Side-chain replacements in a minibinder against a Devosiaceae NlpC/P60 protein

The target is an NlpC/P60 domain-containing protein from Devosiaceae, and the sequence used here may be just one domain of it: MTRTEIVNAHIGTPYSLGGKKAGTVDCYGSARFLQRELFGRAMPDFAMPGTAGRSAIAAAISVHPERLQWREVDAPTDGALVTMARNVCGYHIGTWLEEDGGVIVHAIEDCGVVADTLPTLEAIGWRRFRFHLPI

The site combines the target's N-terminal helix and the loop after it with strands and loops near the C-terminal end, mixing nonpolar and acidic side chains. The starting design is a 65-residue minibinder: MAEFLLLRIYRPYFPKNPGERVNVVARFRDKSGRIFSVIVRNLPPRPKEDYTREVLEEAYRRYLQ

The two are predicted to dock like this:
């Protein structure tokens, strides 16, 4: 399958927290899928209870000798993990794809997997976008 | 008249190769205020048009079930 076929087949995948329902993902699960399928990058599977959302994101990009190492980069780059935050409670992750000026493909609650732009995510309140590439 | 309100249509990740298809996601609010989404699969890519008709038809079909 081509990259665009993989991405478009992934769009519309239903959301569940921790990916607990078959055939669903959460924000971390979508990022893990795209990093593996598009870039051959392994990210930990946190399907165990109690590891979801923010904890999974933090654990995946932390320094760990047996995992892929990540570093923050200054600008959006194709295949980067994108972390973002909203006000008090929101932490979120997606994958930056360098097509048509760049989009973030991510899974959102009550919707599933979609492609968004930075201006759109900023307009709905997301802030502190950081981009991570493997070392 | 409308049982739901279209909030947003998410644009697909537009393919570069002929014959590739897209899935389109849209969000709605029902009359009770609950948010729901629909997906319409395997549509031809249309970079210059929206998918309003298709997502409304899918929402309507789901509502009538």
């Amino acid at each position: 399958m081509t990259r665009t076929e993989i991405v478009n087949a992934h769009i519309g995948t239903p959301y569940s927290l921790g990916g607990k329902k078959a055939g669903t993902v959460d924000c971390y699960g979508s990022a893990r899928f795209l990093q593996r399928e598009l870039f051959g990058r392994a990210m930990p599977d946190f399907a165990m209870p109690g590891t979801a959302g923010r904890s999974a994101i933090a654990a995946a990009i932390s320094v760990h000798p047996e995992r892929l190492q990540w570093r923050e980069v200054d600008a959006p780059t194709d295949g980067a993990l994108v972390t973002m935050a909203r006000n008090v409670c929101g932490y979120h992750i997606g994958t930056w794809l360098e097509e048509d000026g760049g989009v973030i493909v991510h899974a959102i609650e009550d919707c599933g997997v979609v492609a968004d732009t930075l201006p759109t995510l900023e307009a709905i309140g997301w802030r502190r976008f950081r981009f991570h590439l493997p070392i | 008249m409308a049982e739901f309100l279209l909030l947003r249509i998410y644009r697909p990740y537009f393919p570069k190769n002929p014959g590739e298809r897209v899935n389109v996601v849209a969000r709605f609010r029902d009359k009770s205020g609950r948010i729901f989404s629909v997906i319409v699969r395997n549509l031809p890519p249309r970079p210059k048009e929206d998918y309003t008709r298709e997502v409304l038809e899918e929402a309507y079909r789901r509502y009538l079930q």

All structures and binding effects here are computed rather than measured, so they may be mistaken. Each trial is compared with the working design, the best one so far, which is initially the starting sequence.

Trial 1 combines Y13F and E20K, and predicted binding is essentially unchanged. Binder Y13, in a loop, rests against target T4, V7, L97, E99 and V103 and hydrogen bonds to E99 and, through the backbone, N8. Binder E20, also in a loop, hydrogen bonds to target T2 and T4 but lies near the similarly charged E5. The variant docks differently, with neither new residue in steady contact, so it says little about either side chain in the original pose. It is not kept.

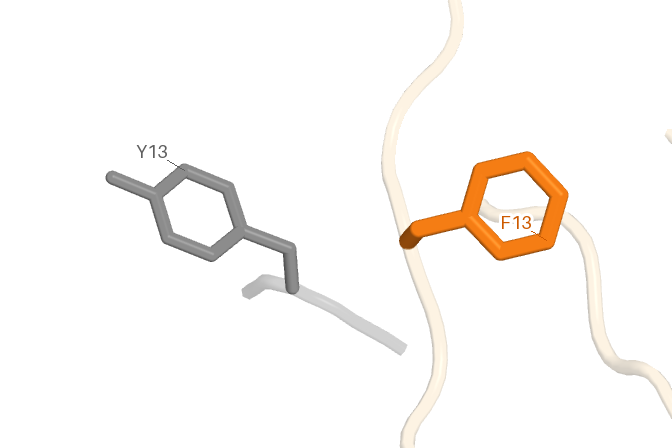
Y13F with the old binder laid onto the new pose, the old side chain gray and the new one orange; target residues, blue in these close-ups, are too distant to appear. These views use one predicted model apiece and draw its polar contacts as dashes; some don't hold up in repeat predictions, and the text doesn't count them.

Trial 2 makes I39F, which is predicted to bind much worse. I39, on the binder's third strand, lies against target G12. Glycine has no side chain, so this is a close approach to the target's backbone, and a phenyl ring may be too bulky for it. The variant has no reliable pose in which to check that.

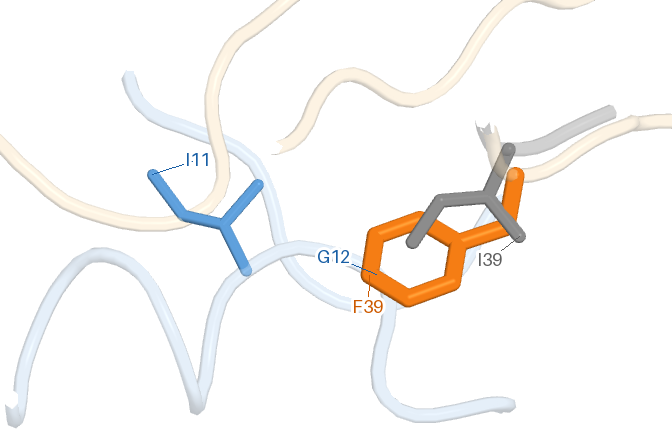
I39F near target I11 and G12, with the variant laid onto the earlier pose.

In trial 3, Y10R and I39L together are predicted to impair binding. Y10, on the binder's first strand, covers target I108, C111, V114 and D116. Arginine would put a charge on that mostly nonpolar surface, while leucine changes the shape presented to target G12. The pose becomes uncertain, and either replacement could be responsible.

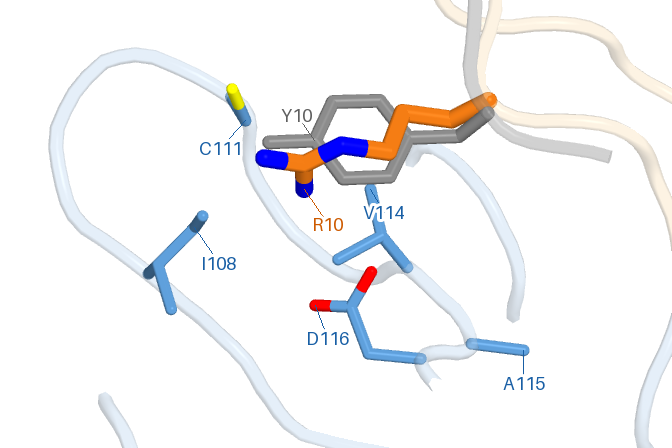
Y10R beside target I108, C111, V114, A115 and D116.

Trial 4 pairs N23D with R27V, and predicted binding is far weaker, with no dependable pose. Both are on the binder's second strand. N23 touches target I11 and hydrogen bonds to the backbone of N8 and I11, while R27 leans on target C111. Aspartate lacks asparagine's hydrogen-bond donor, and valine has much less reach than arginine. Both are plausible costs, but they cannot be separated here.

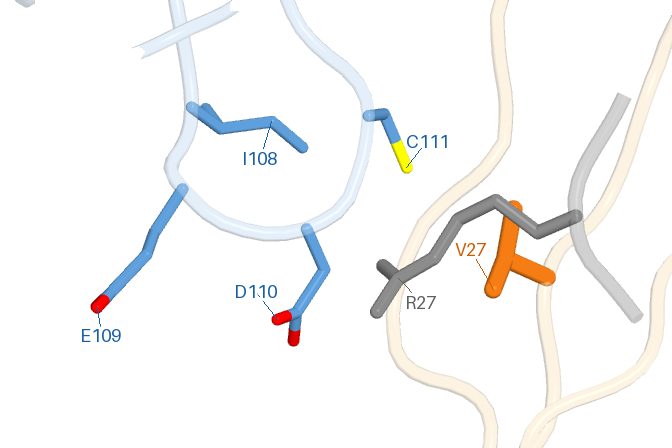
R27V with target I108, E109, D110 and C111.

Trial 5 tests R11Q, and predicted binding is reduced. This binder loop residue only grazes target A115, and the variant cannot be placed with confidence, so the contacts do not explain the result. Losing a positive charge near an acidic site is one possibility.

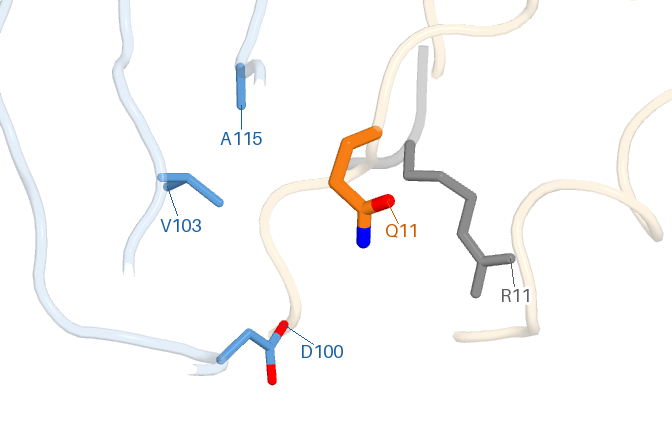
R11Q among target D100, V103 and A115.

R41S, in trial 6, is predicted to be very damaging. R41, on the binder's third strand, only brushes target I11 and G12, yet serine leaves no convincing pose. Arginine's length or charge may matter more than those light contacts suggest. The starting sequence is still the working design.

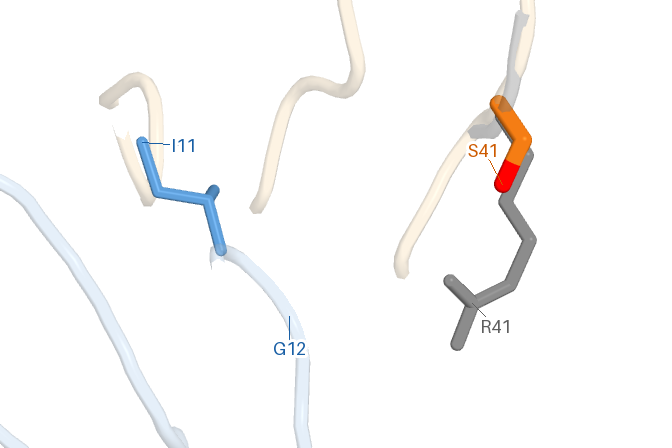
R41S near target I11 and G12, with the variant laid onto the earlier pose.

Trial 7 brings in E20L and V22A, a pair predicted to be tolerated. Binder L20 rests on target T4, giving up glutamate's hydrogen bonds to T2 and T4 but also its repulsion with E5. On the binder's second strand, A22 settles against target N8, which valine hardly reached. The gains and losses may cancel, and the pair is not carried forward.

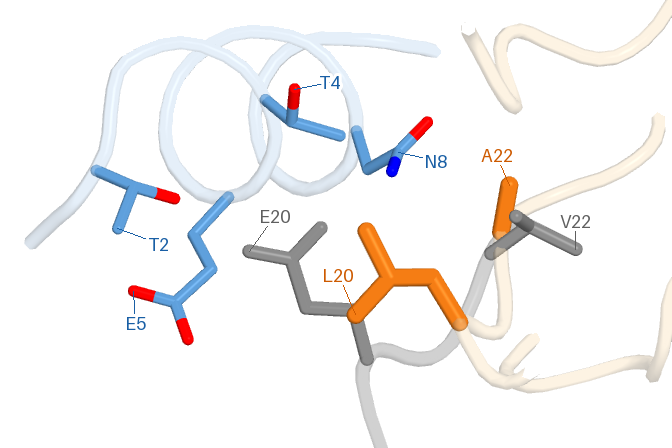
E20L and V22A beside target T2, T4, E5 and N8.

With L6V and Y13L in trial 8, predicted binding is much stronger. Position 6, on the binder's first strand, makes no lasting target contact before or after. Binder L13 retains the packing on target T4, V7, E99 and V103 and the backbone hydrogen bond to N8, while losing tyrosine's contact with L97 and hydrogen bond to E99. Elsewhere, binder N17 gains a hydrogen bond to target E5, and binder R41 gains one to the G12 backbone. Binder Y10 lets go of target D116, and binder E20 of T2.

A smaller nonpolar residue at 13 may let the binder seat better, though an indirect effect of L6V cannot be excluded. Both replacements enter the working design.

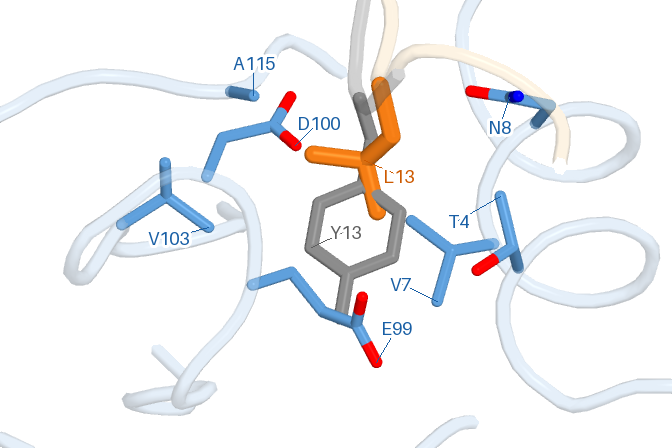
Y13L surrounded by target T4, V7, N8, E99, D100 and V103.

Trial 9 introduces R8Y and leaves predicted binding about the same. R8, on the binder's first strand, forms a salt bridge with target D116. Tyrosine instead packs against and hydrogen bonds to target T120, and binder Y10 regains its contact with D116. These contacts may make up for the lost charge pair, but R8 stays.

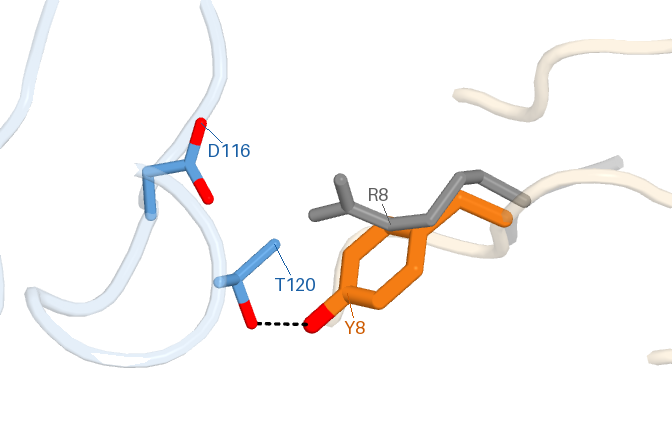
R8Y next to target D116 and T120.

Trial 10 is Y10S, and the variant is predicted to bind far worse. Both side chains touch target V114, but serine offers much less surface than an aromatic ring. Binder R27 also loses its contact with target C111, suggesting that the tyrosine helps hold this part of the interface together.

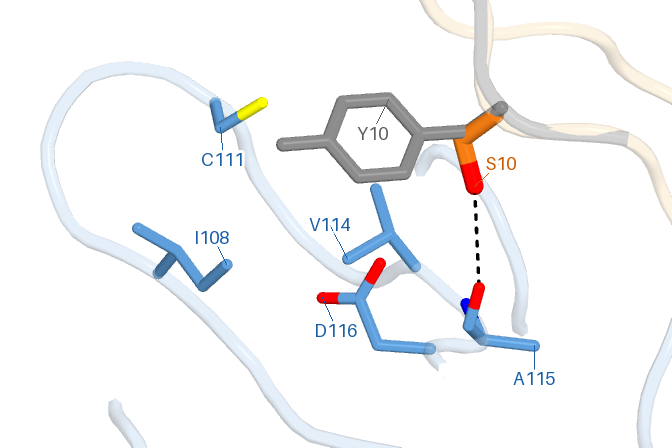
Y10S with target I108, C111, V114, A115 and D116.

For N17M in trial 11, predicted binding is effectively unchanged. The binder loop loses its hydrogen bond to target E5, and methionine finds no steady partner. That bond appears to contribute little, as is common when water can substitute for a polar partner. The working design keeps N17.

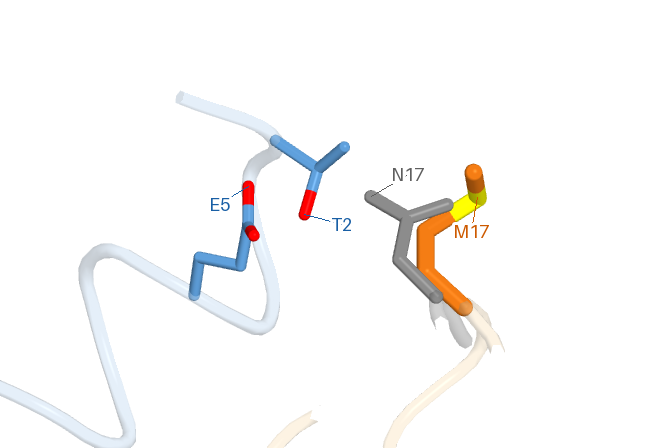
N17M near target T2 and E5.

Trial 12 joins E20Y with R41T, and predicted binding is sharply reduced, leaving the pose unresolved. Tyrosine replaces the binder glutamate beside target E5, and threonine replaces the arginine that hydrogen bonds to the target's G12 backbone. Since other replacements at 20 are tolerated and R41S alone is not, shortening residue 41 is the likelier cause, although the bulky tyrosine could contribute.

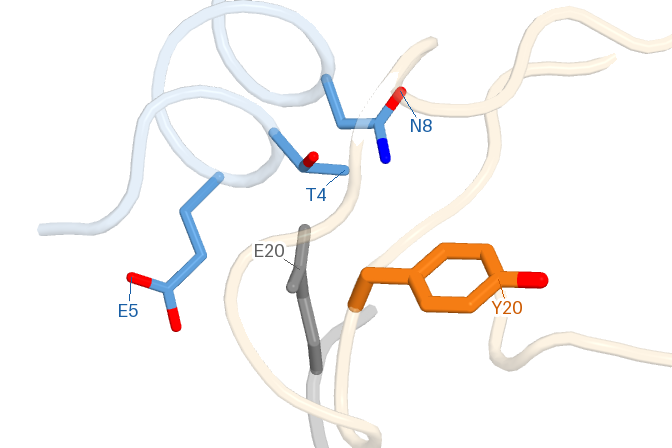
E20Y near target T4, E5 and N8, with the variant laid onto the earlier pose.

Trial 13 makes F14K, which is predicted to improve binding. This binder loop position already has a backbone hydrogen bond to target D100. Lysine preserves it and also packs against D100, while binder S37 loses contact with target C111. A positive side chain plausibly suits this acidic loop better than a phenyl ring, although no salt bridge is seen. The working design now carries L6V, Y13L and F14K.

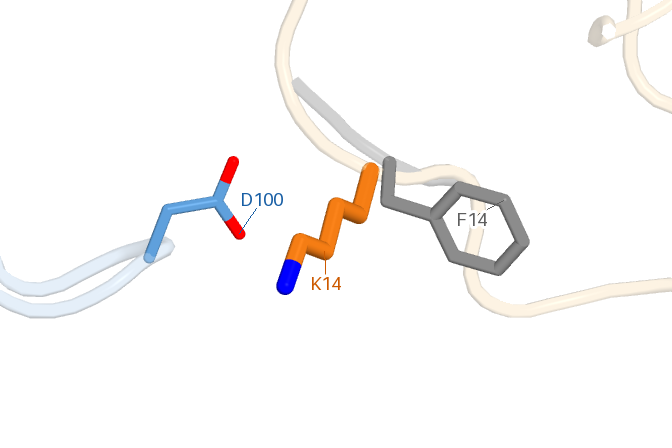
F14K beside target D100.

Trial 14 combines R8Y with T52I, and predicted binding is much weaker. The salt bridge to target D116 disappears, and this time binder Y8 has no stable contact in its place. Position 52, in the binder's helix, stays off the interface. Binder Y10 picks up target D116 and binder S37 picks up C111, but binder N23 loses its hydrogen bond to the N8 backbone. Both T52I and the presence of K14 distinguish this from trial 9, so the loss cannot be assigned to one replacement.

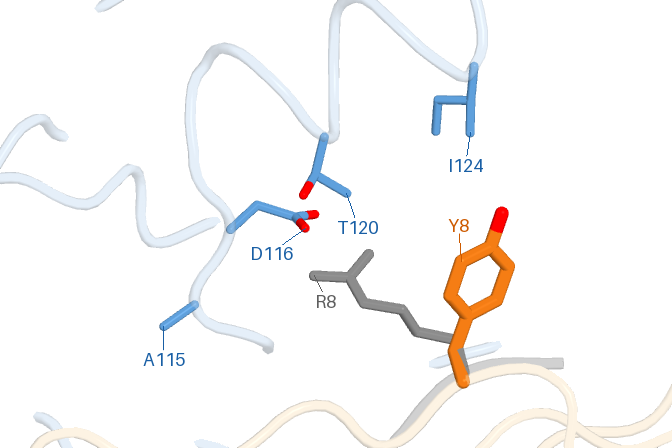
R8Y with target A115, D116, T120 and I124.

In trial 15, L13V with I39H is predicted to impair binding severely. The binder moves to another pose, where neither residue holds a target contact. Valine may be too short to span target T4, V7, E99 and V103 as leucine does, and histidine brings a polar ring to the close fit against target G12. Either could unseat the binder.

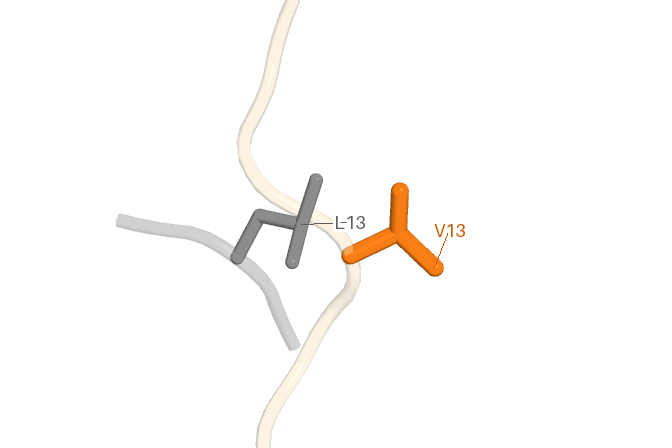
L13V with the old binder laid onto the new pose, where no target residue is near enough to draw.

Trial 16 applies Y10S to the working design containing K14, and predicted binding is greatly reduced. Here binder Y10 covers target I108, C111 and V114, whereas serine reaches only V114. Binder L13 also slips off target T4. A new salt bridge between binder K16 and target E99 apparently cannot offset the lost packing.

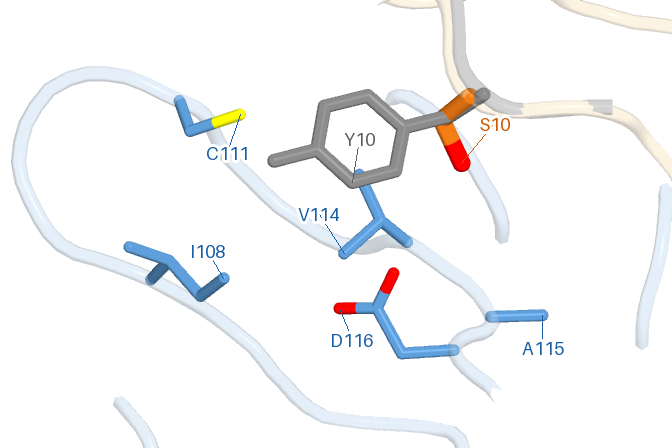
Y10S facing target I108, C111, V114, A115 and D116.

P45Y, in trial 17, is predicted to be tolerated, with no real gain. Neither residue at this binder loop position makes steady contact with the target, which fits the neutral result. Binder S37 touches target C111 again, but the replacement is not adopted.

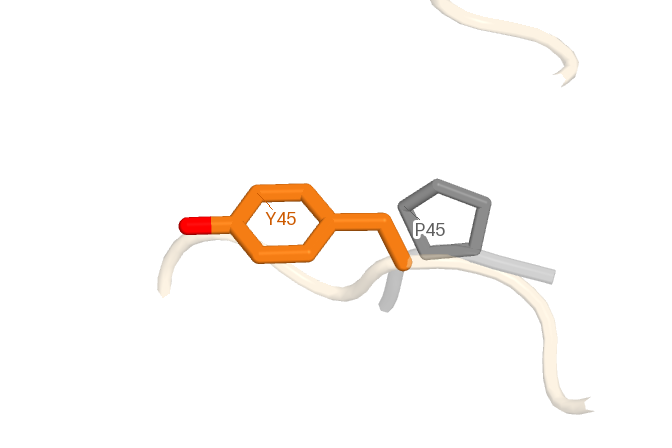
P45Y, with no target residue close enough to be drawn.

Trial 18 tests P12I, which is predicted to bind worse. Either residue in this binder loop only skims target N8, I11 and D100, so the changes lie around it. Binder R11 gains packing on target V103 and A115, and binder V22 on N8. However, binder L13 loses target V103, and binder N23 loses both its packing on I11 and its hydrogen bond to the N8 backbone. Proline's rigidity may hold the loop in a shape that supports those contacts.

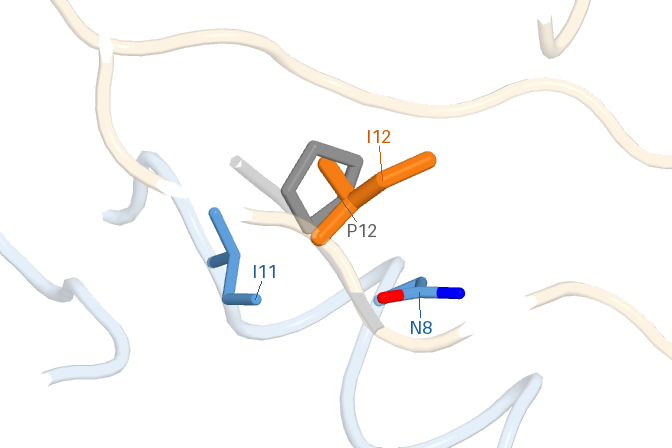
P12I beside target N8 and I11.

The best design overall is the one from trial 13, carrying L6V, Y13L and F14K. It is predicted to bind much better than the start, with a confidently modelled interface: MAEFLVLRIYRPLKPKNPGERVNVVARFRDKSGRIFSVIVRNLPPRPKEDYTREVLEEAYRRYLQ

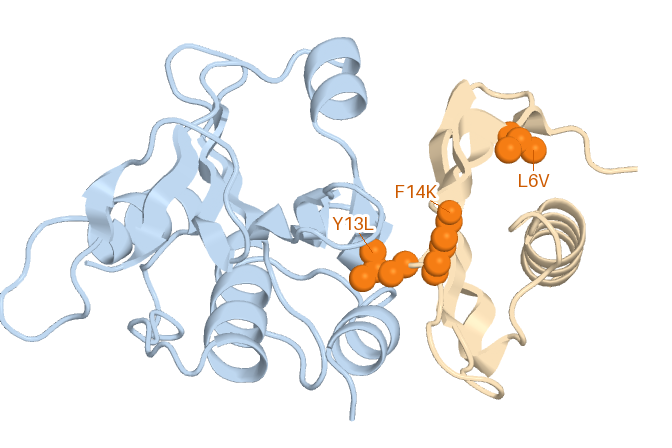
The final complex, with the target pale blue, the binder pale orange and side chains that differ from the start shown as orange spheres.

The predictions favor a binder that covers two largely nonpolar patches. One, target I108, C111 and V114, suits a large side chain like the tyrosine at binder position 10, flanked by binder V25 and R27. The other, target T4, V7 and V103 with E99 alongside, suits leucine at 13, with the caveat that its predicted benefit comes together with L6V. Near the target's acidic residues they favor positive charge: lysine at binder position 14 beside D100, and arginine at 8 opposite D116, though the latter is replaceable in one setting.

The target's backbone is the other main partner. The modelled interface uses an amide at binder position 23 for target N8 and I11, isoleucine at 39 and a long arginine at 41 for G12, and serine at 37 for D110. The predictions argue against shrinking binder residues 10 or 41, putting an aromatic ring at 39, or giving up the binder's R11 and P12, however slight their direct contacts look. Binder positions 17 and 45, and probably 20, leave more room for variation.